Designing a miniprotein binder for a HIT family protein

The target is a protein from Gammaproteobacteria that belongs to the HIT family, named for its histidine triad motif.

Target sequence: MDCVFCQIGQGRAPAARVFEDEHCCAFMDIHPLGRGHVLVIPKTHVVQITELSDPVSNHLFSVARNILKAQRVVGWGVDGTNLLINDGKAANQTLPHTHIHVIPREKGDSLKSAGRLLLHVTGLFGPKTRPHILQEQAEALRNALETPSG

The binder is a miniprotein of 94 residues, and its starting sequence is: QPLFGVDSLLDENGEVLSIEELDAFMKERKAAVKANPEKAQREMDIADDQEDENPGEMSRQELVDVYDAFIAMKGEEKGKEGFENFVEMAKKLQ

The predicted pose of the binder on its target:
């Protein structure tokens, strides 16, 4: 299996992990579109979200929503968040393993967001966030997830 | 003006550098990286560590990367024009 998201979900590849359960895994994006950008994946390898069973896809969204809440507890994206699925080639899906982007937004970040998106969609990519920063961000989110929010 | 870091996008009056000033800055920055890559990397690492202070602002490194993307896509002349238009459009959205 050459899918990097499968390897991350199975614990066989490194990632700054935020959450994991039997069906899904969440970890920091190394080319974030905004500070604290998280990816949420099913452990089951499917290309598009429509290939998941209803219970798994509903759970995936529930996890993404909890990640969003944790980001706001930490102080990221308090004024806004993009939840995005690039589902299919026309939607610029470049990795054939379905995933939800949870992207914190900040006031006045239009230039930054547009620039990072341009770099991402052109394949030129923006800067990688350094691994120790990703691990610190993941730890902050894990701690926030342990606090009941409702 | 520091060559690296989040706050280096502004001139002495707090405005984003003009295209002419940015082009000159980009050439100087590229020369500095070529002359001493380890020093440049340390300065970029320090700037990256300061992102939490201004998380919504585009850093000079991000601006450099977007500029280079326009050059790669459209060539030097049209790429510079495209970059200028991109920055002006983004300013209007804020």

The site on the target combines helices and loops. A helical stretch from S110 to T122 presents the nonpolar L111, A114, L118 and L119 alongside the basic K112 and R116, with G115 among them. The loop before it, E106 to D109, is largely charged. After it come a loop carrying P127, T129 and R130 and a helix carrying I133. R35 joins the site from an earlier loop.

All structures and effects described here are predictions of a structural model, plausible but not verified by measurement. Each trial makes one edit to the template, meaning the best design so far, and is judged against it. The first template is the starting design, which the model cannot place on the target with confidence.

Trial 1. With E62Q in place, the target is predicted to be engaged less well than by the template. The edit swaps a carboxylate in the binder's third helix for a neutral amide of similar size. Neither version has a reliable pose, so no particular contact can be blamed. Losing a negative charge may be unhelpful at a site rich in lysine and arginine, but that is only an inference. E62 stays.

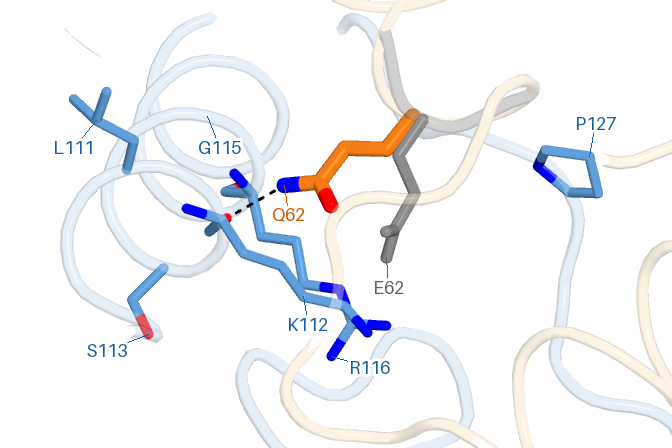
The binder edit E62Q, with the old side chain in gray, the new one in orange, and target residues including K112, G115 and R116 in blue. Dashes in these pictures mark polar contacts in a single prediction; the discussion ignores those that don't recur across predictions.

Trial 2. Following F70I, the binder is expected to bind about as strongly as before. This position, also in the third helix, goes from an aromatic ring to a smaller, branched side chain that is still hydrophobic. The placement on the target remains uncertain, so the tie says little about which shape an interface would prefer. The template keeps F70.

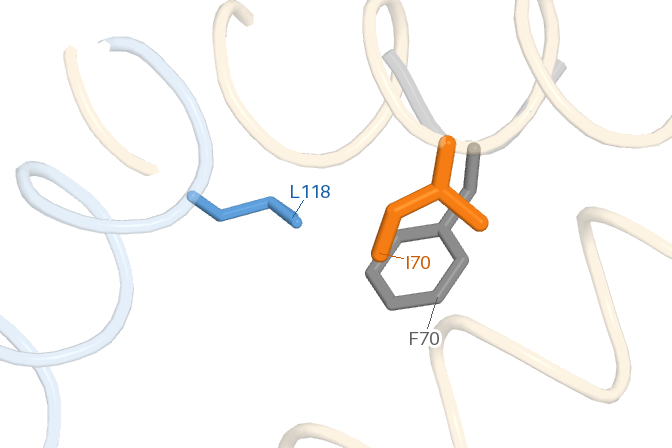
F70I on the binder, drawn with target residue L118.

Trial 3. The computed annotation for M58F is affinity-reducing. In the loop leading into the binder's third helix, a flexible methionine becomes a rigid, bulkier ring. That ring may be harder to accommodate, but with no dependable pose before or after, contacts cannot explain the result. The edit is dropped.

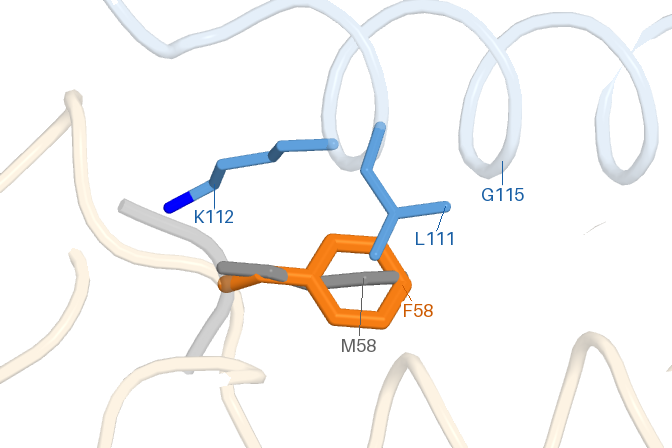
M58F on the binder, drawn with target residues L111, K112 and G115.

Trial 4. With E57A in place, the modelled binder engages the target far better than the template does. A confident pose appears, in which A57, in the same binder loop, makes a backbone hydrogen bond to the target's K112. Any residue has a backbone, so this bond alone does not explain why alanine helps. One possibility is that removing a long acidic side chain lets the loop settle near the target's acidic E106 and D109. E57A is carried forward into the new template.

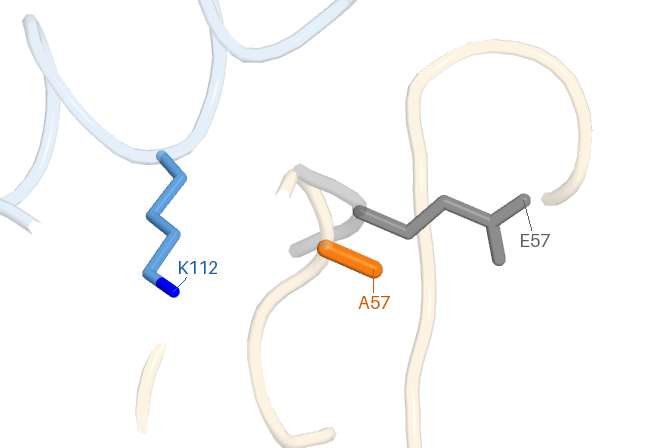
E57A on the binder, drawn with target residue K112.

Trial 5. Following P55A, predicted binding is much weaker. In the template, P55 of the binder loop rests against the target's R35 and E106 and hydrogen-bonds through its backbone to K112. With alanine, the model no longer finds a convincing pose. Proline both supplies a small packing surface and restricts the backbone, so the edit probably costs some contact and loosens the loop. P55 is retained.

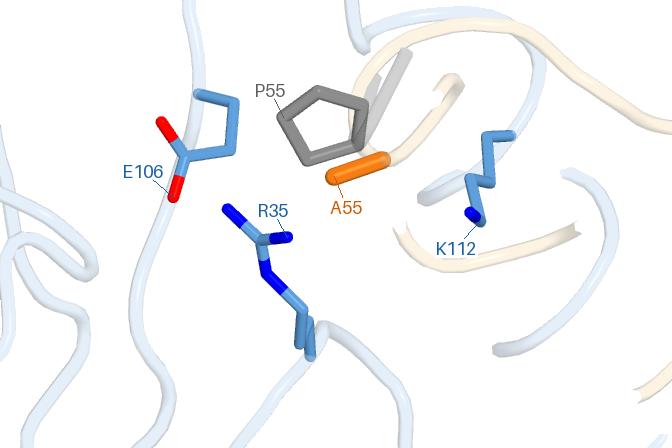
P55A on the binder, drawn with target residues R35, E106 and K112.

Trial 6. The prediction for E51D is strongly affinity-reducing. E51, in the binder's second helix, lies against the target's R35 and forms a salt bridge with K112. Aspartate keeps the charge but is one methylene shorter, and the pose becomes uncertain. Charge alone is therefore not enough here. The side chain probably needs glutamate's length to pass along R35 and reach K112, and aspartate's lower helix propensity may add to the cost. E51 stays.

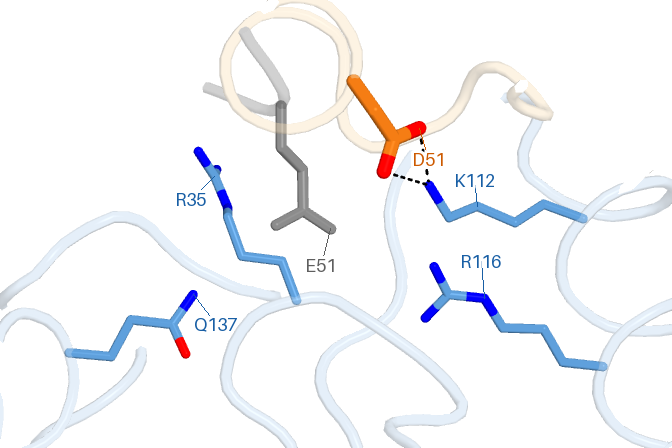
E51D on the binder, drawn with target residues including R35, K112 and R116.

Trial 7. With G56A in place, computed engagement of the target is far worse than with the template. G56 of the binder loop only grazes the target's E106 to D109 stretch and K112. Alanine presses against D109, and the binder's E51 gains a salt bridge to R116. However, the binder's V6 loses contact with L111, and its D48 loses a salt bridge to R130. A single methyl group seems to shift the wider interface, so new contacts need not mean a better design. The glycine is kept.

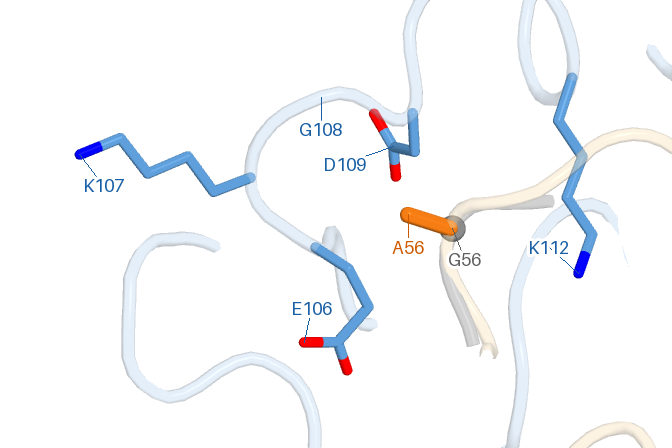
G56A on the binder, drawn with the target's E106 to D109 loop and K112.

Trial 8. Following D48L, the binder is predicted to bind far more weakly. D48, in the binder's second helix, pairs with the target's R130 in a salt bridge and also contacts I133. Leucine might suit the nonpolar I133, but it has no charge to offer the arginine, and no trustworthy pose remains. The ion pair appears to be worth more than extra hydrophobic surface. The template is unchanged.

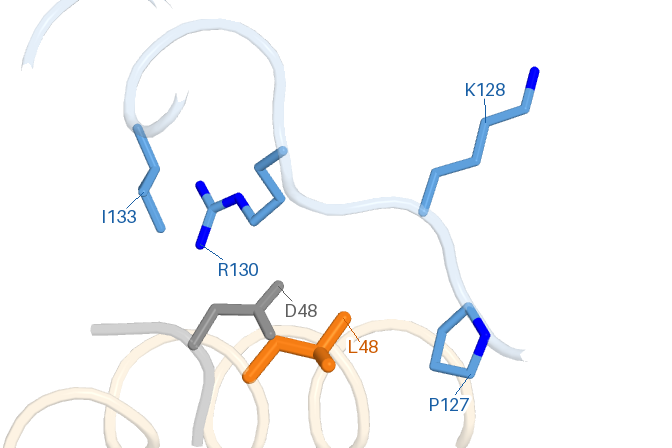
D48L on the binder, drawn with target residues including P127, R130 and I133.

Trial 9. The computed annotation for D48E is affinity-enhancing. Glutamate preserves both the salt bridge to the target's R130 and the contact with I133. It also packs against T129 and R130 and forms a hydrogen bond to the backbone of R130. The extra methylene probably lets the carboxylate reach further into this target loop while the rest of the side chain lies along it. D48E joins E57A in the new template.

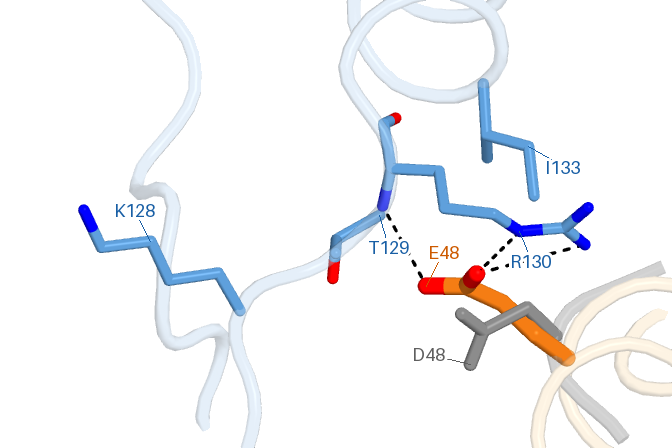
D48E on the binder, drawn with target residues including T129, R130 and I133.

Trial 10. With E48I in place, the target is expected to be engaged far less well than by the template. Isoleucine can make neither the salt bridge nor the side-chain hydrogen bond that glutamate makes with the target's R130, and the model loses confidence in the pose. Together with leucine in trial 8, this suggests that position 48 needs an acid and that nonpolar bulk is no substitute. E48 is retained.

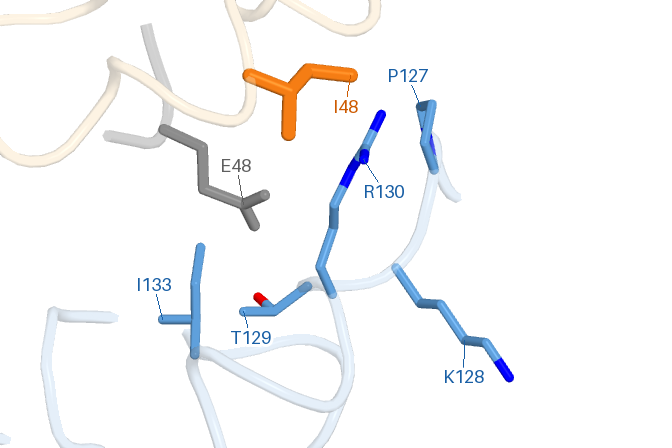
E48I on the binder, drawn with target residues including T129, R130 and I133.

Trial 11. Following F70A, modelled binding is much weaker. In the template, the binder's F70 sits against the target's L118. Alanine removes the ring, and the binder no longer has a well-defined placement. A large hydrophobic side chain is probably needed to cover L118, and it may also support the binder's own fold. Isoleucine made little difference in trial 2, but it keeps more bulk and was tried in a design that had no reliable pose to lose. F70 stays.

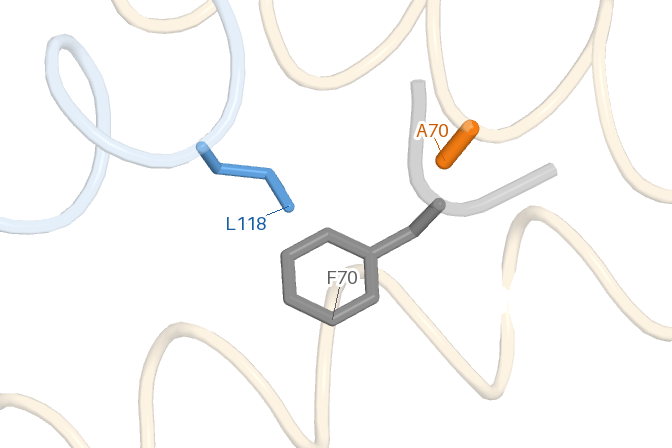
F70A on the binder, drawn with target residue L118.

Trial 12. The prediction for E51F is sharply affinity-reducing. The binder's glutamate contacts the target's R35 and pairs with K112. An aromatic ring can in principle stack against such cationic side chains, but it cannot form a salt bridge, and here the pose becomes unreliable. Aspartate has the charge without the length, and phenylalanine has size without the charge, so this position appears to need both. The edit is discarded.

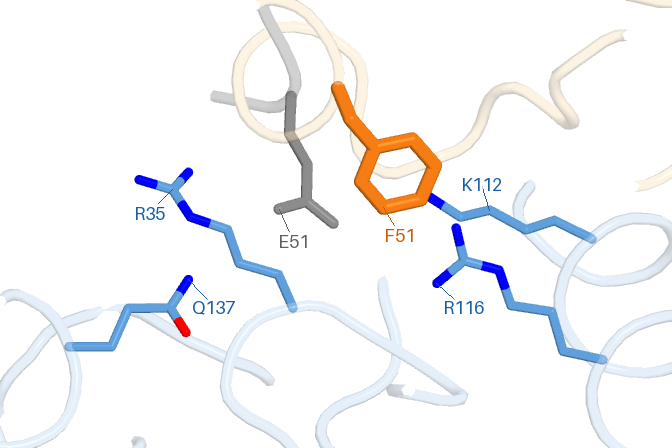
E51F on the binder, drawn with target residues including R35, K112 and R116.

Trial 13. With G56V in place, predicted engagement falls far below that of the template. Where glycine lightly brushes the target's loop, valine bears on G108. The binder's N54 gains a backbone hydrogen bond to K112, and its E62 gains a salt bridge to the same lysine. In exchange, the binder's M44 comes away from P127, and its D45 loses both packing and a backbone hydrogen bond with R130. As with alanine, a side chain here seems to disturb the second helix's hold on the target. G56 remains.

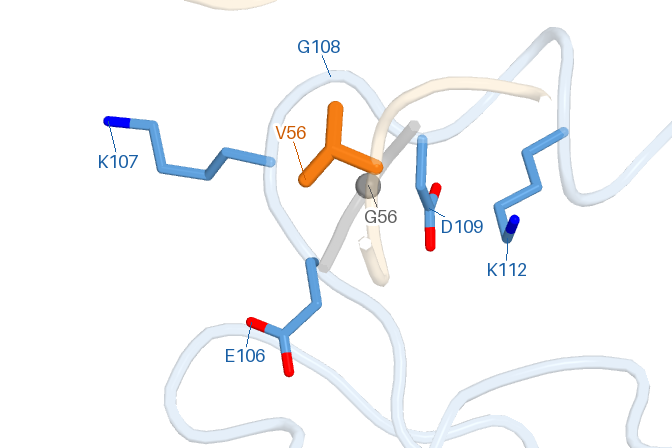
G56V on the binder, drawn with the target's E106 to D109 loop and K112.

Trial 14. Following G56E, the binder is expected to bind much more weakly. The glutamate lies against the target's G108 and D109, while packing is lost between the binder's M44 and P127, its E48 and R130, and its E51 and R35. Repulsion from D109 may contribute, but uncharged alanine and valine also fare badly. The likelier shared cause is that there is little room for a side chain, or that the loop needs a backbone shape that favors glycine. The template keeps G56.

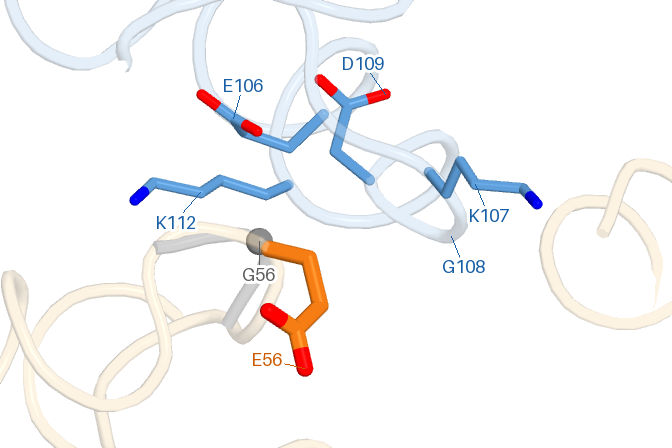
G56E on the binder, drawn with the target's E106 to D109 loop and K112.

Trial 15. The computed annotation for E62M is strongly affinity-reducing. In the template, the binder's E62 forms a salt bridge with the target's R116. Methionine is similarly long but uncharged, and with it the model cannot settle on a pose. Glutamine also did worse in trial 1, though in a design without a reliable pose. Both results suggest that the negative charge is what matters here, and E62 is kept.

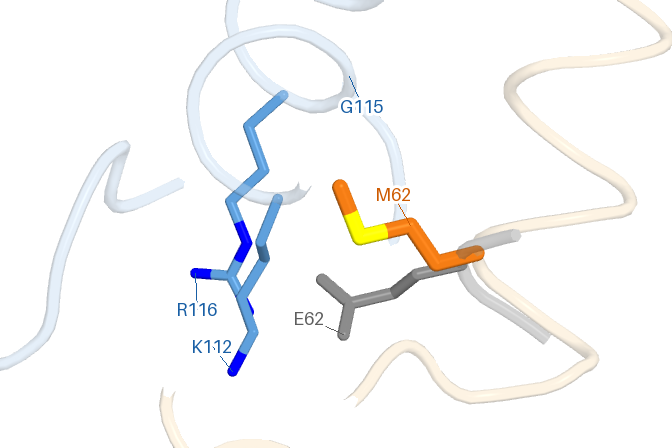
E62M on the binder, drawn with target residues K112, G115 and R116.

The best design overall is the template from trial 9, carrying E57A and D48E. It has a confidently modelled interface and is predicted to bind far better than the starting design.

Final sequence: QPLFGVDSLLDENGEVLSIEELDAFMKERKAAVKANPEKAQREMDIAEDQEDENPGAMSRQELVDVYDAFIAMKGEEKGKEGFENFVEMAKKLQ

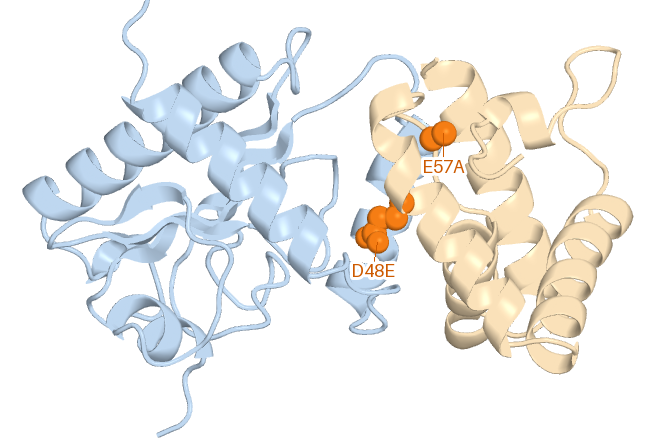
The whole final complex, with the target in pale blue, the binder in pale orange, and the side chains that differ from the start as orange spheres.

For this target, the predictions favor acidic binder side chains that can reach its basic residues. Glutamate is preferred at 48 for the target's R130, at 51 for K112 and at 62 for R116. The binder's D45 and D49 also pair with R130, and its D52 with R35, although these positions were not varied.

The predictions also favor nonpolar cover for the target's helical stretch, including a bulky side chain at binder position 70 against L118. In the final model, the binder's M58, L63, F86 and A90 gather around L111, while its V66 meets G115 and L119 and its M73 meets L118 and T122. These are supporting contacts whose individual worth is not established.

In the binder loop between the second and third helices, the favored residues are proline at 55, glycine at 56 and alanine rather than glutamate at 57. The changes to avoid, according to the model, are adding a side chain at 56, removing the charge at 48, 51 or 62, shortening the acid at 48 or 51, and trimming P55 or F70 to alanine.